# Reading a minibinder's interface with SecB

The starting design is a 93-residue minibinder aimed at the preprotein translocase subunit SecB from Streptomyces.

Target: MAFLIPRAEEQRQLAAPVNAYAELLDVRIFLLHGEALKVDVTSDLQEIETLQTNMGIGRDGSHITYQFEHVLTAQDVDGTDALKVQVNLGVLFGFPGEDDPNGAVSEESLVAFGYTTAQLAAHPYLRSAVADVTSKLGFPQVTLGLLKS

Starting binder: MDEAERLAFRAAAEAFRVARRLGLPDDFRVRMLFSRRGDGILGVEFPLPYNGDPIRFEVDLNRNPPEEARAAYERFRARLRRAAAELERRRRR

Structure prediction before any mutation:
């Protein structure tokens, strides 16, 4: 089952000036933390129902960096917390040097771009990281749902 | 987009603008909590390096009366302006 980005259409429109110039340069993990909250890791886990994300934005000359902090908790079939995962990602975009040509890129546009394009670009890396951590801790595999707009 | 959602994005942009002005681009957070059911919270958090309590604004995407959202937004904006002025004073020496 998929997570939906609420109100994504309006935010994609506001993000358009950033989309016109931004190129994805890199995605990397800065923190990967997995914690087994139970000794018995053989229990099946319920699907993850919520995705908690904090987004920070940095701009340095020709680059825009989005920092995403993701926290997820998976419960076993009894509703007991069994697995906690935190993944912090950096998503780097290249952007015109000292300014945009028409002054069209505002703080509002950069937030909207983060909420839509950058968040969507980060999600496959989050899914991969969750799968890796789940496997390494010995749990049955948990597939994080798609993020759709 | 309803008014509460617009205020949340405006709050995020204002926090970002303040952080950039003060050279603190990583000091604010846009908080996003999404569920499979379509429930969600959208918020902004601006931490204060000299005080433990961050400045927050949040909307529940399904249950946010516009008058309450406006009042909360104006409180957030006022607190953010005061915090920005204080941070500028602390940085000037």
């Amino acid at each position: 089952m998929a997570f939906l980005i609420p109100r994504a259409e309006e935010q994609r429109q506001l993000a358009a000036p950033v989309n016109a110039y931004a190129e994805l340069l890199d995605v990397r993990i800065f923190l990967l933390h997995g914690e087994a909250l139970k000794v018995d890791v053989t229990s099946d886990l319920q699907e993850i129902e919520t995705l908690q994300t904090n987004m920070g934005i940095g701009r340095d000359g020709s680059h825009i960096t989005y920092q995403f902090e993701h926290v997820l908790t998976a419960q076993d079939v009894d509703g007991t917390d069994a697995l906690k995962v935190q993944v912090n990602l950096g998503v780097l975009f290249g952007f015109p040097g000292e300014d945009d040509p028409n002054g069209a890129v505002s703080e509002e546009s950069l937030v909207a771009f983060g909420y839509t394009t950058a968040q969507l670009a980060a999600h496959p890396y989050l899914r991969s990281a969750v799968a890796d951590v789940t496997s390494k801790l010995g749990f049955p595999q948990v597939t994080l749902g798609l993020l759709k707009s | 987009m309803d008014e509460a959602e617009r205020l949340a994005f405006r709050a995020a942009a204002e926090a970002f603008r303040v952080a950039r002005r003060l050279g603190l681009p990583d000091d604010f957070r846009v908080r996003m909590l999404f569920s499979r059911r379509g429930d969600g919270i959208l918020g902004v958090e601006f931490p204060l390096p000299y005080n433990g309590d961050p400045i927050r604004f949040e909307v529940d995407l399904n249950r946010n009366p516009p008058e309450e959202a406006r009042a909360a937004y104006e409180r957030f904006r006022a607190r953010l302006r005061r915090a920005a002025a204080e941070l500028e004073r602390r940085r000037r020496r």

The binder's first strand pairs with the target's strand around Leu51 to Met55. Its first helix lies against the target's Glu107, Val111 and Tyr115, and its loops reach the target's N-terminal stretch. All structures and outcomes here come from computer prediction, with nothing measured. Each variant is compared with the working design, the best so far, and every swap is in the binder.

## 1. Val30→Asn and Met32→Gln

These strand residues form backbone hydrogen bonds with the target's Met55 and Thr53, respectively. Both touch Met55, and Met32 also reaches Tyr115 and Gln119. Are the swaps likely to make the binder stickier?

No, it is predicted to be far less sticky. Asn30 has no steady contact, Gln32 touches only the target's Asn54, and both backbone bonds disappear. Polar amides probably suit this greasy patch poorly.

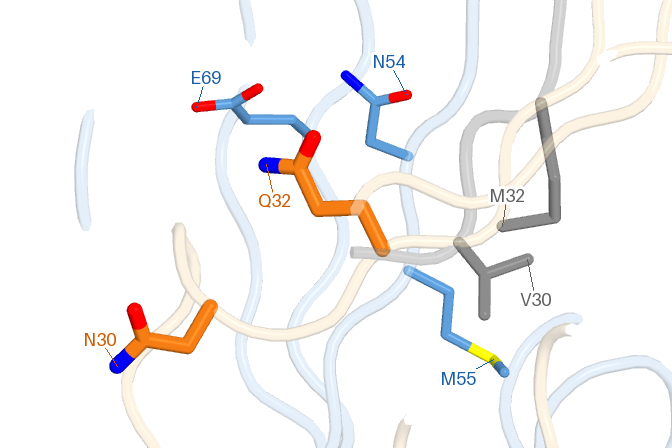
Met32→Gln and Val30→Asn near the target's Asn54, Met55 and Glu69, with the old binder overlaid on the new pose, old side chains gray, new ones orange and target residues blue. These views use one predicted model apiece and draw its polar contacts as dashes; the text goes by what most predictions agree on, which may be fewer bonds.

## 2. Ala12→Pro and Arg20→Ala

In the first helix, Ala12 rests on the target's Val111, while Arg20 forms a salt bridge with Glu107 near the positive Arg59. Do the swaps leave binding better or worse?

Neither; predicted binding is about equal. Pro12 still meets Val111, and Ala20 only grazes Glu107. Losing an attraction and a repulsion together may cancel out.

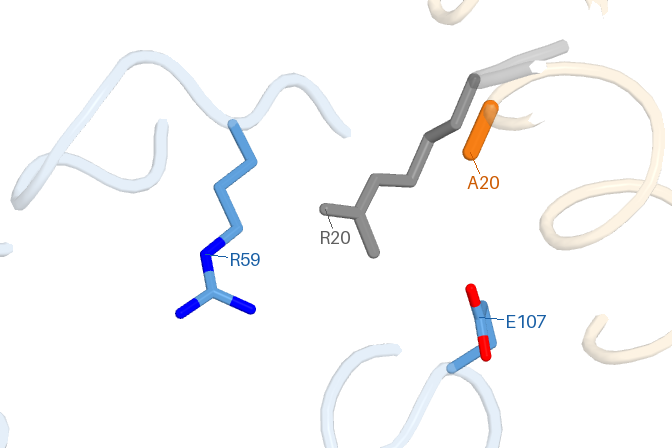
Arg20→Ala beside the target's Arg59 and Glu107.

## 3. Ala13→Phe and Phe28→Leu

Helix residue Ala13 sits against the target's Glu107 and Glu108, and loop residue Phe28 leans on its Ile57. Is this variant an improvement or a regression?

A large predicted regression. No reliable pose emerges, so the new contacts are unknown. A ring may not fit where alanine sat, and leucine may fall short of Ile57.

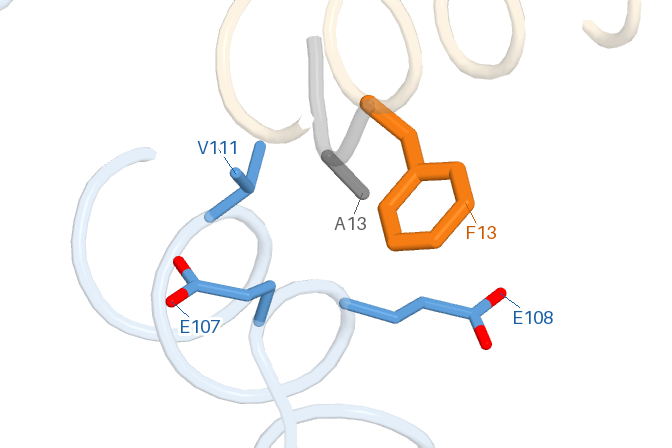
Ala13→Phe near the target's Glu107, Glu108 and Val111.

## 4. Phe9→Pro and Arg29→Asn

Phe9, in the helix, lies against the target's Gln11 and Tyr115. Arg29, on the strand, touches its Asn54 and pairs with Glu69. What would you expect from these swaps?

Expect much weaker binding. Pro9 keeps Gln11 but loses Tyr115, and Asn29 keeps Asn54 without the salt bridge. Lost aromatic packing is a plausible cause, and proline may also strain the helix.

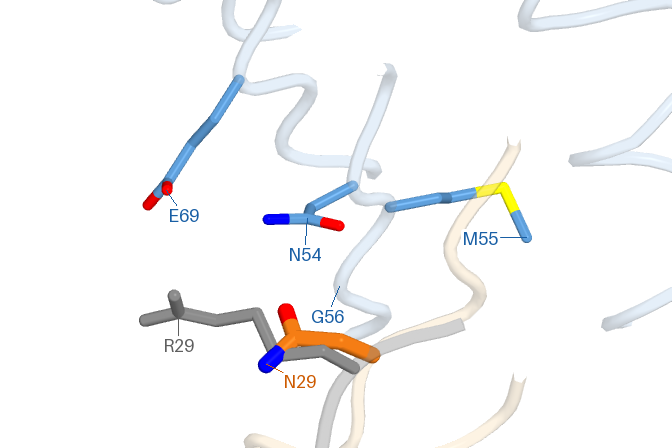
Arg29→Asn beside the target's Asn54, Met55, Gly56 and Glu69.

## 5. Met1→Asn and Phe16→Lys

The binder's Met1 touches and hydrogen-bonds to the target's Glu10. Phe16, in the helix, nestles among the target's Ile57, Glu107 and Leu110. Will the target be bound less tightly?

Yes, far less tightly in the model. The pose moves, Asn1 only brushes the target's Arg7, and Lys16 keeps Ile57 and Glu107 but loses Leu110. A charge probably sits badly among these hydrophobic side chains, even with a glutamate nearby.

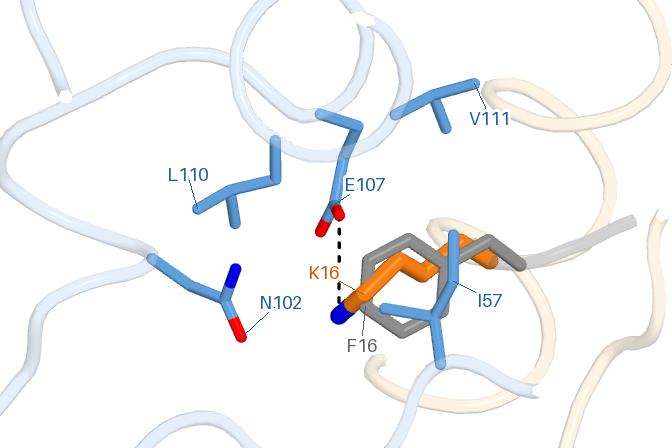
Phe16→Lys among the target's Ile57, Asn102, Glu107, Leu110 and Val111.

## 6. Phe9→Arg and Met32→Phe

Both old residues touch the target's Tyr115, with Phe9 also meeting Gln11 and Met32 meeting Thr53, Met55 and Gln119. Is the variant likely to be stickier?

No, it is predicted to be much less sticky. Arg9 trades both partners for the target's Leu14, whereas Phe32 keeps its backbone bond and every partner except Gln119. That points tentatively to position 9, though neither swap is tested alone.

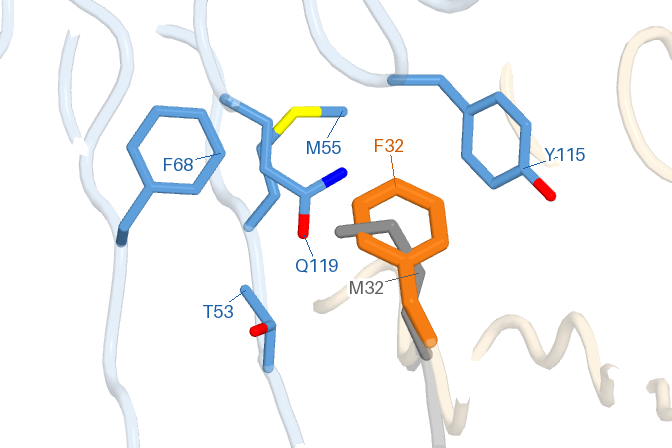
Met32→Phe among the target's Thr53, Met55, Phe68, Tyr115 and Gln119.

## 7. Phe9→Tyr and Phe34→Leu

Phe9 touches the target's Gln11 and Tyr115. Strand residue Phe34 touches Tyr115 and Pro6 and shares a backbone bond with Leu51. Does this pair leave binding better or worse?

Far worse, by prediction. With no trustworthy pose, contacts cannot explain why such conservative swaps cost so much. Altering both rings beside Tyr115 at once may be too disruptive.

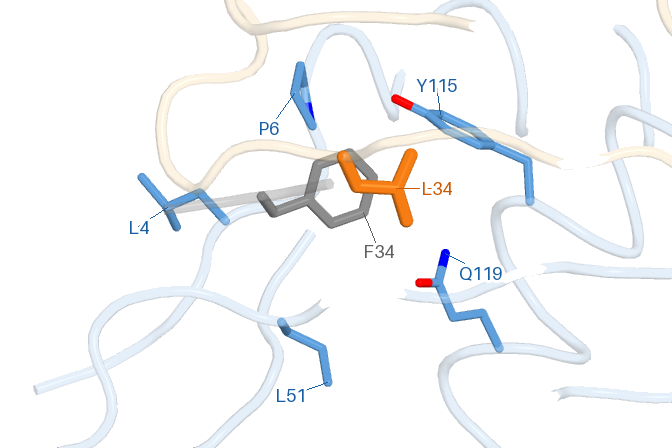
Phe34→Leu, with the variant overlaid on the earlier pose, near the target's Leu4, Pro6, Leu51, Tyr115 and Gln119.

## 8. Phe16→Trp and Arg36→Tyr

Phe16 contacts the target's Ile57, Glu107 and Leu110. Loop residue Arg36 touches the target's Met1 and Phe3, pairs with Glu47 and Glu49, and has a backbone bond to Glu49. Is this an improvement or a regression?

A large computed regression. Trp16 adds the target's Ile64, and Tyr36 finds Leu4, Ile5, Pro6, Leu51 and Gln119. However, the binder shifts, losing Arg36's salt bridges and Phe28's hold on Ile57. The new bulk may displace more useful contacts than it makes.

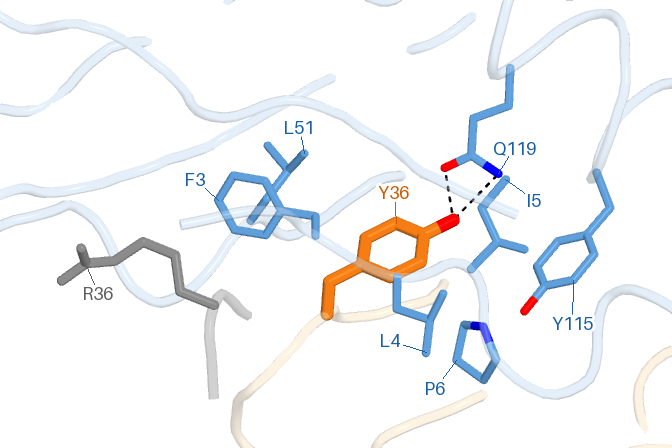
Arg36→Tyr, with the old binder overlaid on the new pose, near the target's Phe3, Leu4, Ile5, Pro6, Leu51, Tyr115 and Gln119.

## 9. Arg29→Met and Phe34→Asp

Arg29 meets the target's Asn54 and Glu69, and Phe34 meets its Pro6, Leu51 and Tyr115. What would you expect here?

Expect roughly unchanged binding. In a shifted pose, Met29 lies along the target's Gly56 to Gly58, Thr65 and Gln67. Asp34 hydrogen-bonds to Tyr115 and pairs its backbone with Thr53. The strand seems to find a different, comparable alignment.

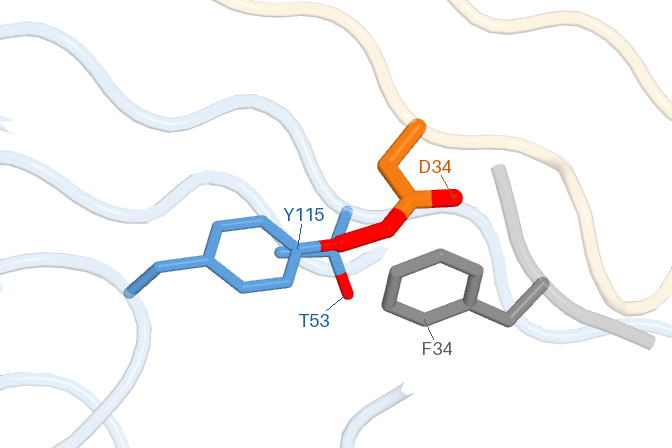
Phe34→Asp, with the old binder overlaid on the new pose, near the target's Thr53 and Tyr115.

## 10. Phe28→Leu and Ser35→His

Phe28 rests on the target's Ile57, while loop residue Ser35 grazes its Phe3, Glu49 and Thr50. Will the target be held less tightly?

Yes, the prediction is for a looser hold. Leu28 makes no steady contact, and His35 meets the target's Gln52. The strand slips so that Met32 replaces Val30 in pairing with the target's Met55. Phe28 may help hold the original alignment.

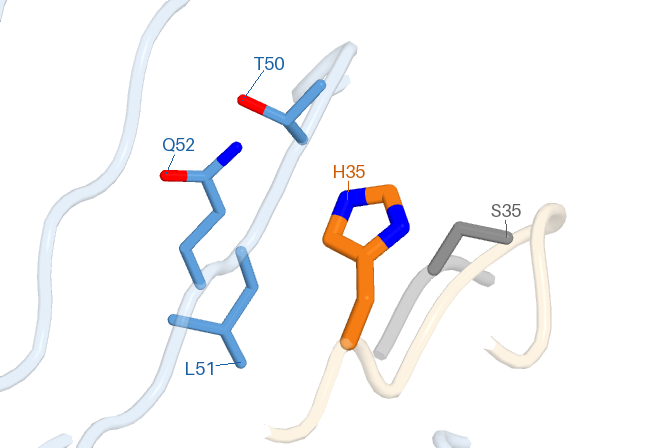
Ser35→His, with the old binder overlaid on the new pose, near the target's Thr50, Leu51 and Gln52.

## 11. Phe16→Leu and Asp27→Phe

Phe16 sits among the target's Ile57, Glu107 and Leu110, and loop residue Asp27 has no steady partner. Are these swaps likely to make the binder stickier?

Yes, it is predicted to be stickier, and this variant becomes the working design. Leu16 keeps all three partners, while Phe27 stays uninvolved. Given the lysine and tryptophan variants, a compact hydrophobic side chain plausibly fits position 16 best, although Phe27 could help indirectly.

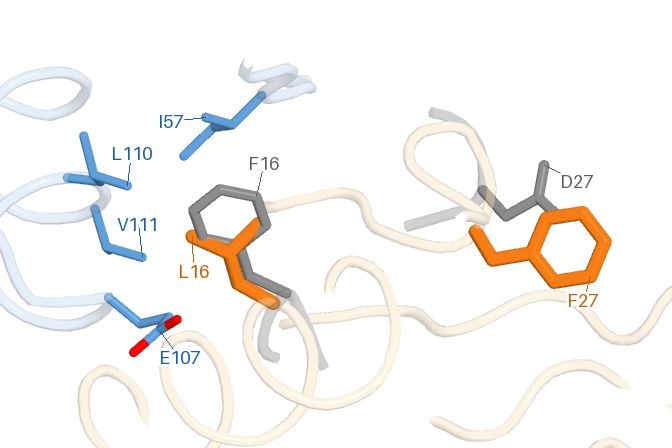
Phe16→Leu and Asp27→Phe, shown with the target's Ile57, Glu107, Leu110 and Val111.

## 12. Arg31→Ser and Leu33→Gln

On the strand, Arg31 skims the target's Thr53 and Asn54, and Leu33 lies against its Gln52. Do the swaps leave binding better or worse?

Worse, in the model. Ser31 only brushes Asn54, and Gln33 hardly reaches Gln52. Losing leucine's packing may matter, and serine is less inclined than arginine to form a strand.

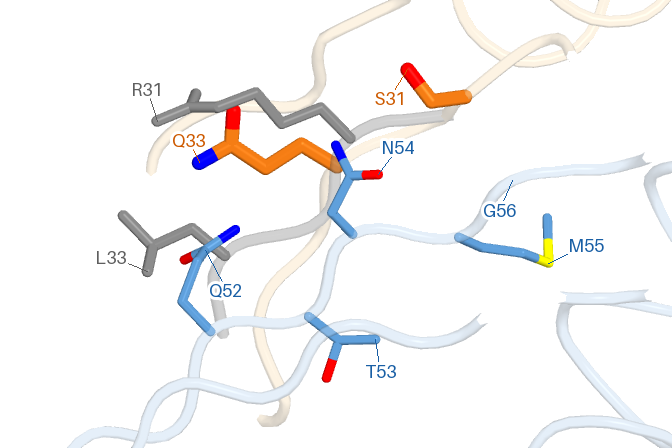
Arg31→Ser and Leu33→Gln, with the old binder overlaid on the new pose, along the target's Gln52 to Gly56.

## 13. Leu42→Gln and Leu61→Asp

Leu42, on the second strand, grazes the target's Tyr115. Loop residue Leu61 touches its Pro6 and hydrogen-bonds to Arg7 through the backbone. Is this an improvement or a regression?

A predicted improvement, so both swaps join the working design. Neither new residue makes steady contact. Elsewhere, the binder's Asp26 gains a backbone bond with the target's Ile57 and touches Gln67, while Arg29 settles against Glu69. The benefit seems indirect, perhaps from extended strand pairing.

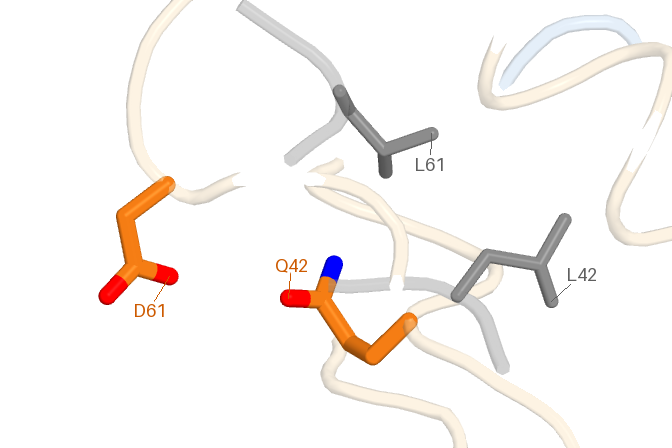
Leu61→Asp and Leu42→Gln, with the old binder overlaid on the new pose and no target residue close enough to draw.

## 14. Arg29→Glu and Gly40→Leu

Arg29 touches the target's Asn54 and pairs with Glu69, while loop residue Gly40 skims its Pro6 and Tyr115. What would you expect from this pair?

Expect weaker binding. Glu29 sits near the like-charged Glu69, and Leu40 only brushes the target's Arg7. The pose shifts, and the binder's Asp26 loses its contacts. Since methionine was tolerated at position 29, repulsion is a likelier cause than the missing salt bridge alone.

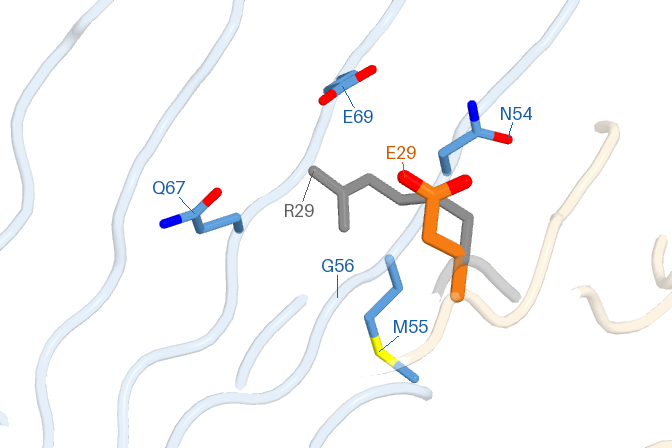
Arg29→Glu near the target's Asn54, Met55, Gly56, Gln67 and Glu69.

## 15. Phe9→Gln and Leu33→Tyr

Phe9 still lies against the target's Gln11 and Tyr115, and Leu33 against its Gln52. Will the target be bound less tightly?

Yes, much less tightly, by prediction. Gln9 hydrogen-bonds to Gln11 but leaves Tyr115, and Tyr33 gives up Gln52 to graze Leu51. The hydrogen bond apparently cannot repay the lost packing.

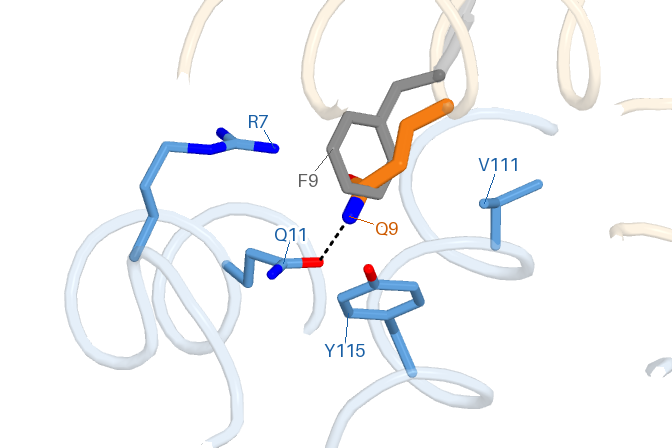
Phe9→Gln among the target's Arg7, Gln11, Val111 and Tyr115.

## 16. Asp26→Pro and Arg29→Tyr

Loop residue Asp26 shares a backbone bond with the target's Ile57 and touches Gln67, while Arg29 meets Asn54 and Glu69. Is the variant likely to be stickier?

No, predicted binding is about unchanged, and the working design stays. Pro26 lies against the target's Ile57 and Gly58, and Tyr29 keeps Asn54. New packing may offset the lost backbone bond and salt bridge.

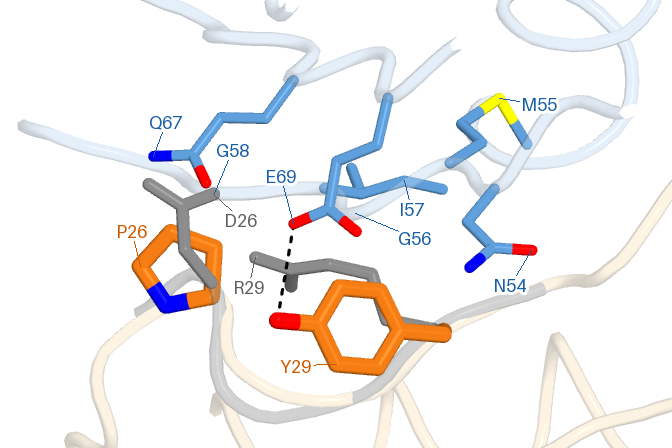
Asp26→Pro and Arg29→Tyr near the target's Asn54 to Gly58, Gln67 and Glu69.

## What this target wants

The best design is variant 13, carrying Phe16→Leu, Asp27→Phe, Leu42→Gln and Leu61→Asp. It has a confidently modelled interface and is predicted to bind better than the start.

Final binder: MDEAERLAFRAAAEALRVARRLGLPDFFRVRMLFSRRGDGIQGVEFPLPYNGDPIRFEVDDNRNPPEEARAAYERFRARLRRAAAELERRRRR

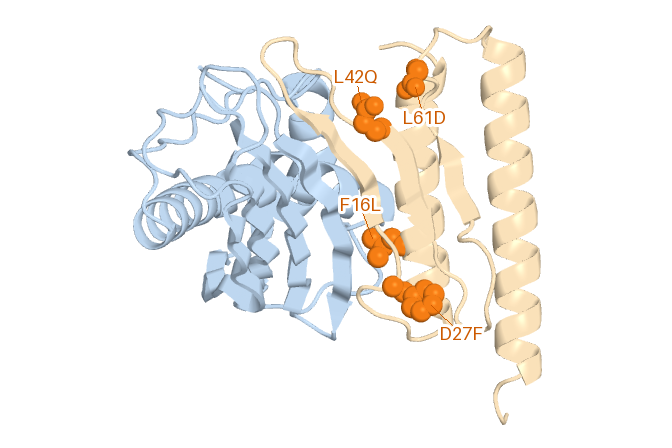
The whole final complex, with the target pale blue, the binder pale orange and side chains that differ from the start as orange spheres.

Because swaps came in pairs, lessons about single positions are inferences. The predictions favor a binder strand paired along the target's Leu51 to Ile57, with nonpolar Val30, Met32 and Leu33 and the neighboring Phe28 retained. Phe34 also packs there, although aspartate is tolerated in a shifted pose.

On the binder's helix, they favor phenylalanine at position 9 against the target's Tyr115, since every variant replacing it fares far worse. They also favor small Ala13, and leucine at position 16 between the target's Ile57 and Leu110. The binder's Arg17 pairs with the target's Glu107 and Glu108 but is never varied, while Arg20 looks dispensable. Polar residues suit binder positions 42 and 61, and position 29 accepts arginine, methionine or tyrosine.

The predictions argue against charge or extra bulk at binder position 16, polar residues at 30 and 32 together, a negative charge facing the target's Glu69, and trading established packing for a lone hydrogen bond.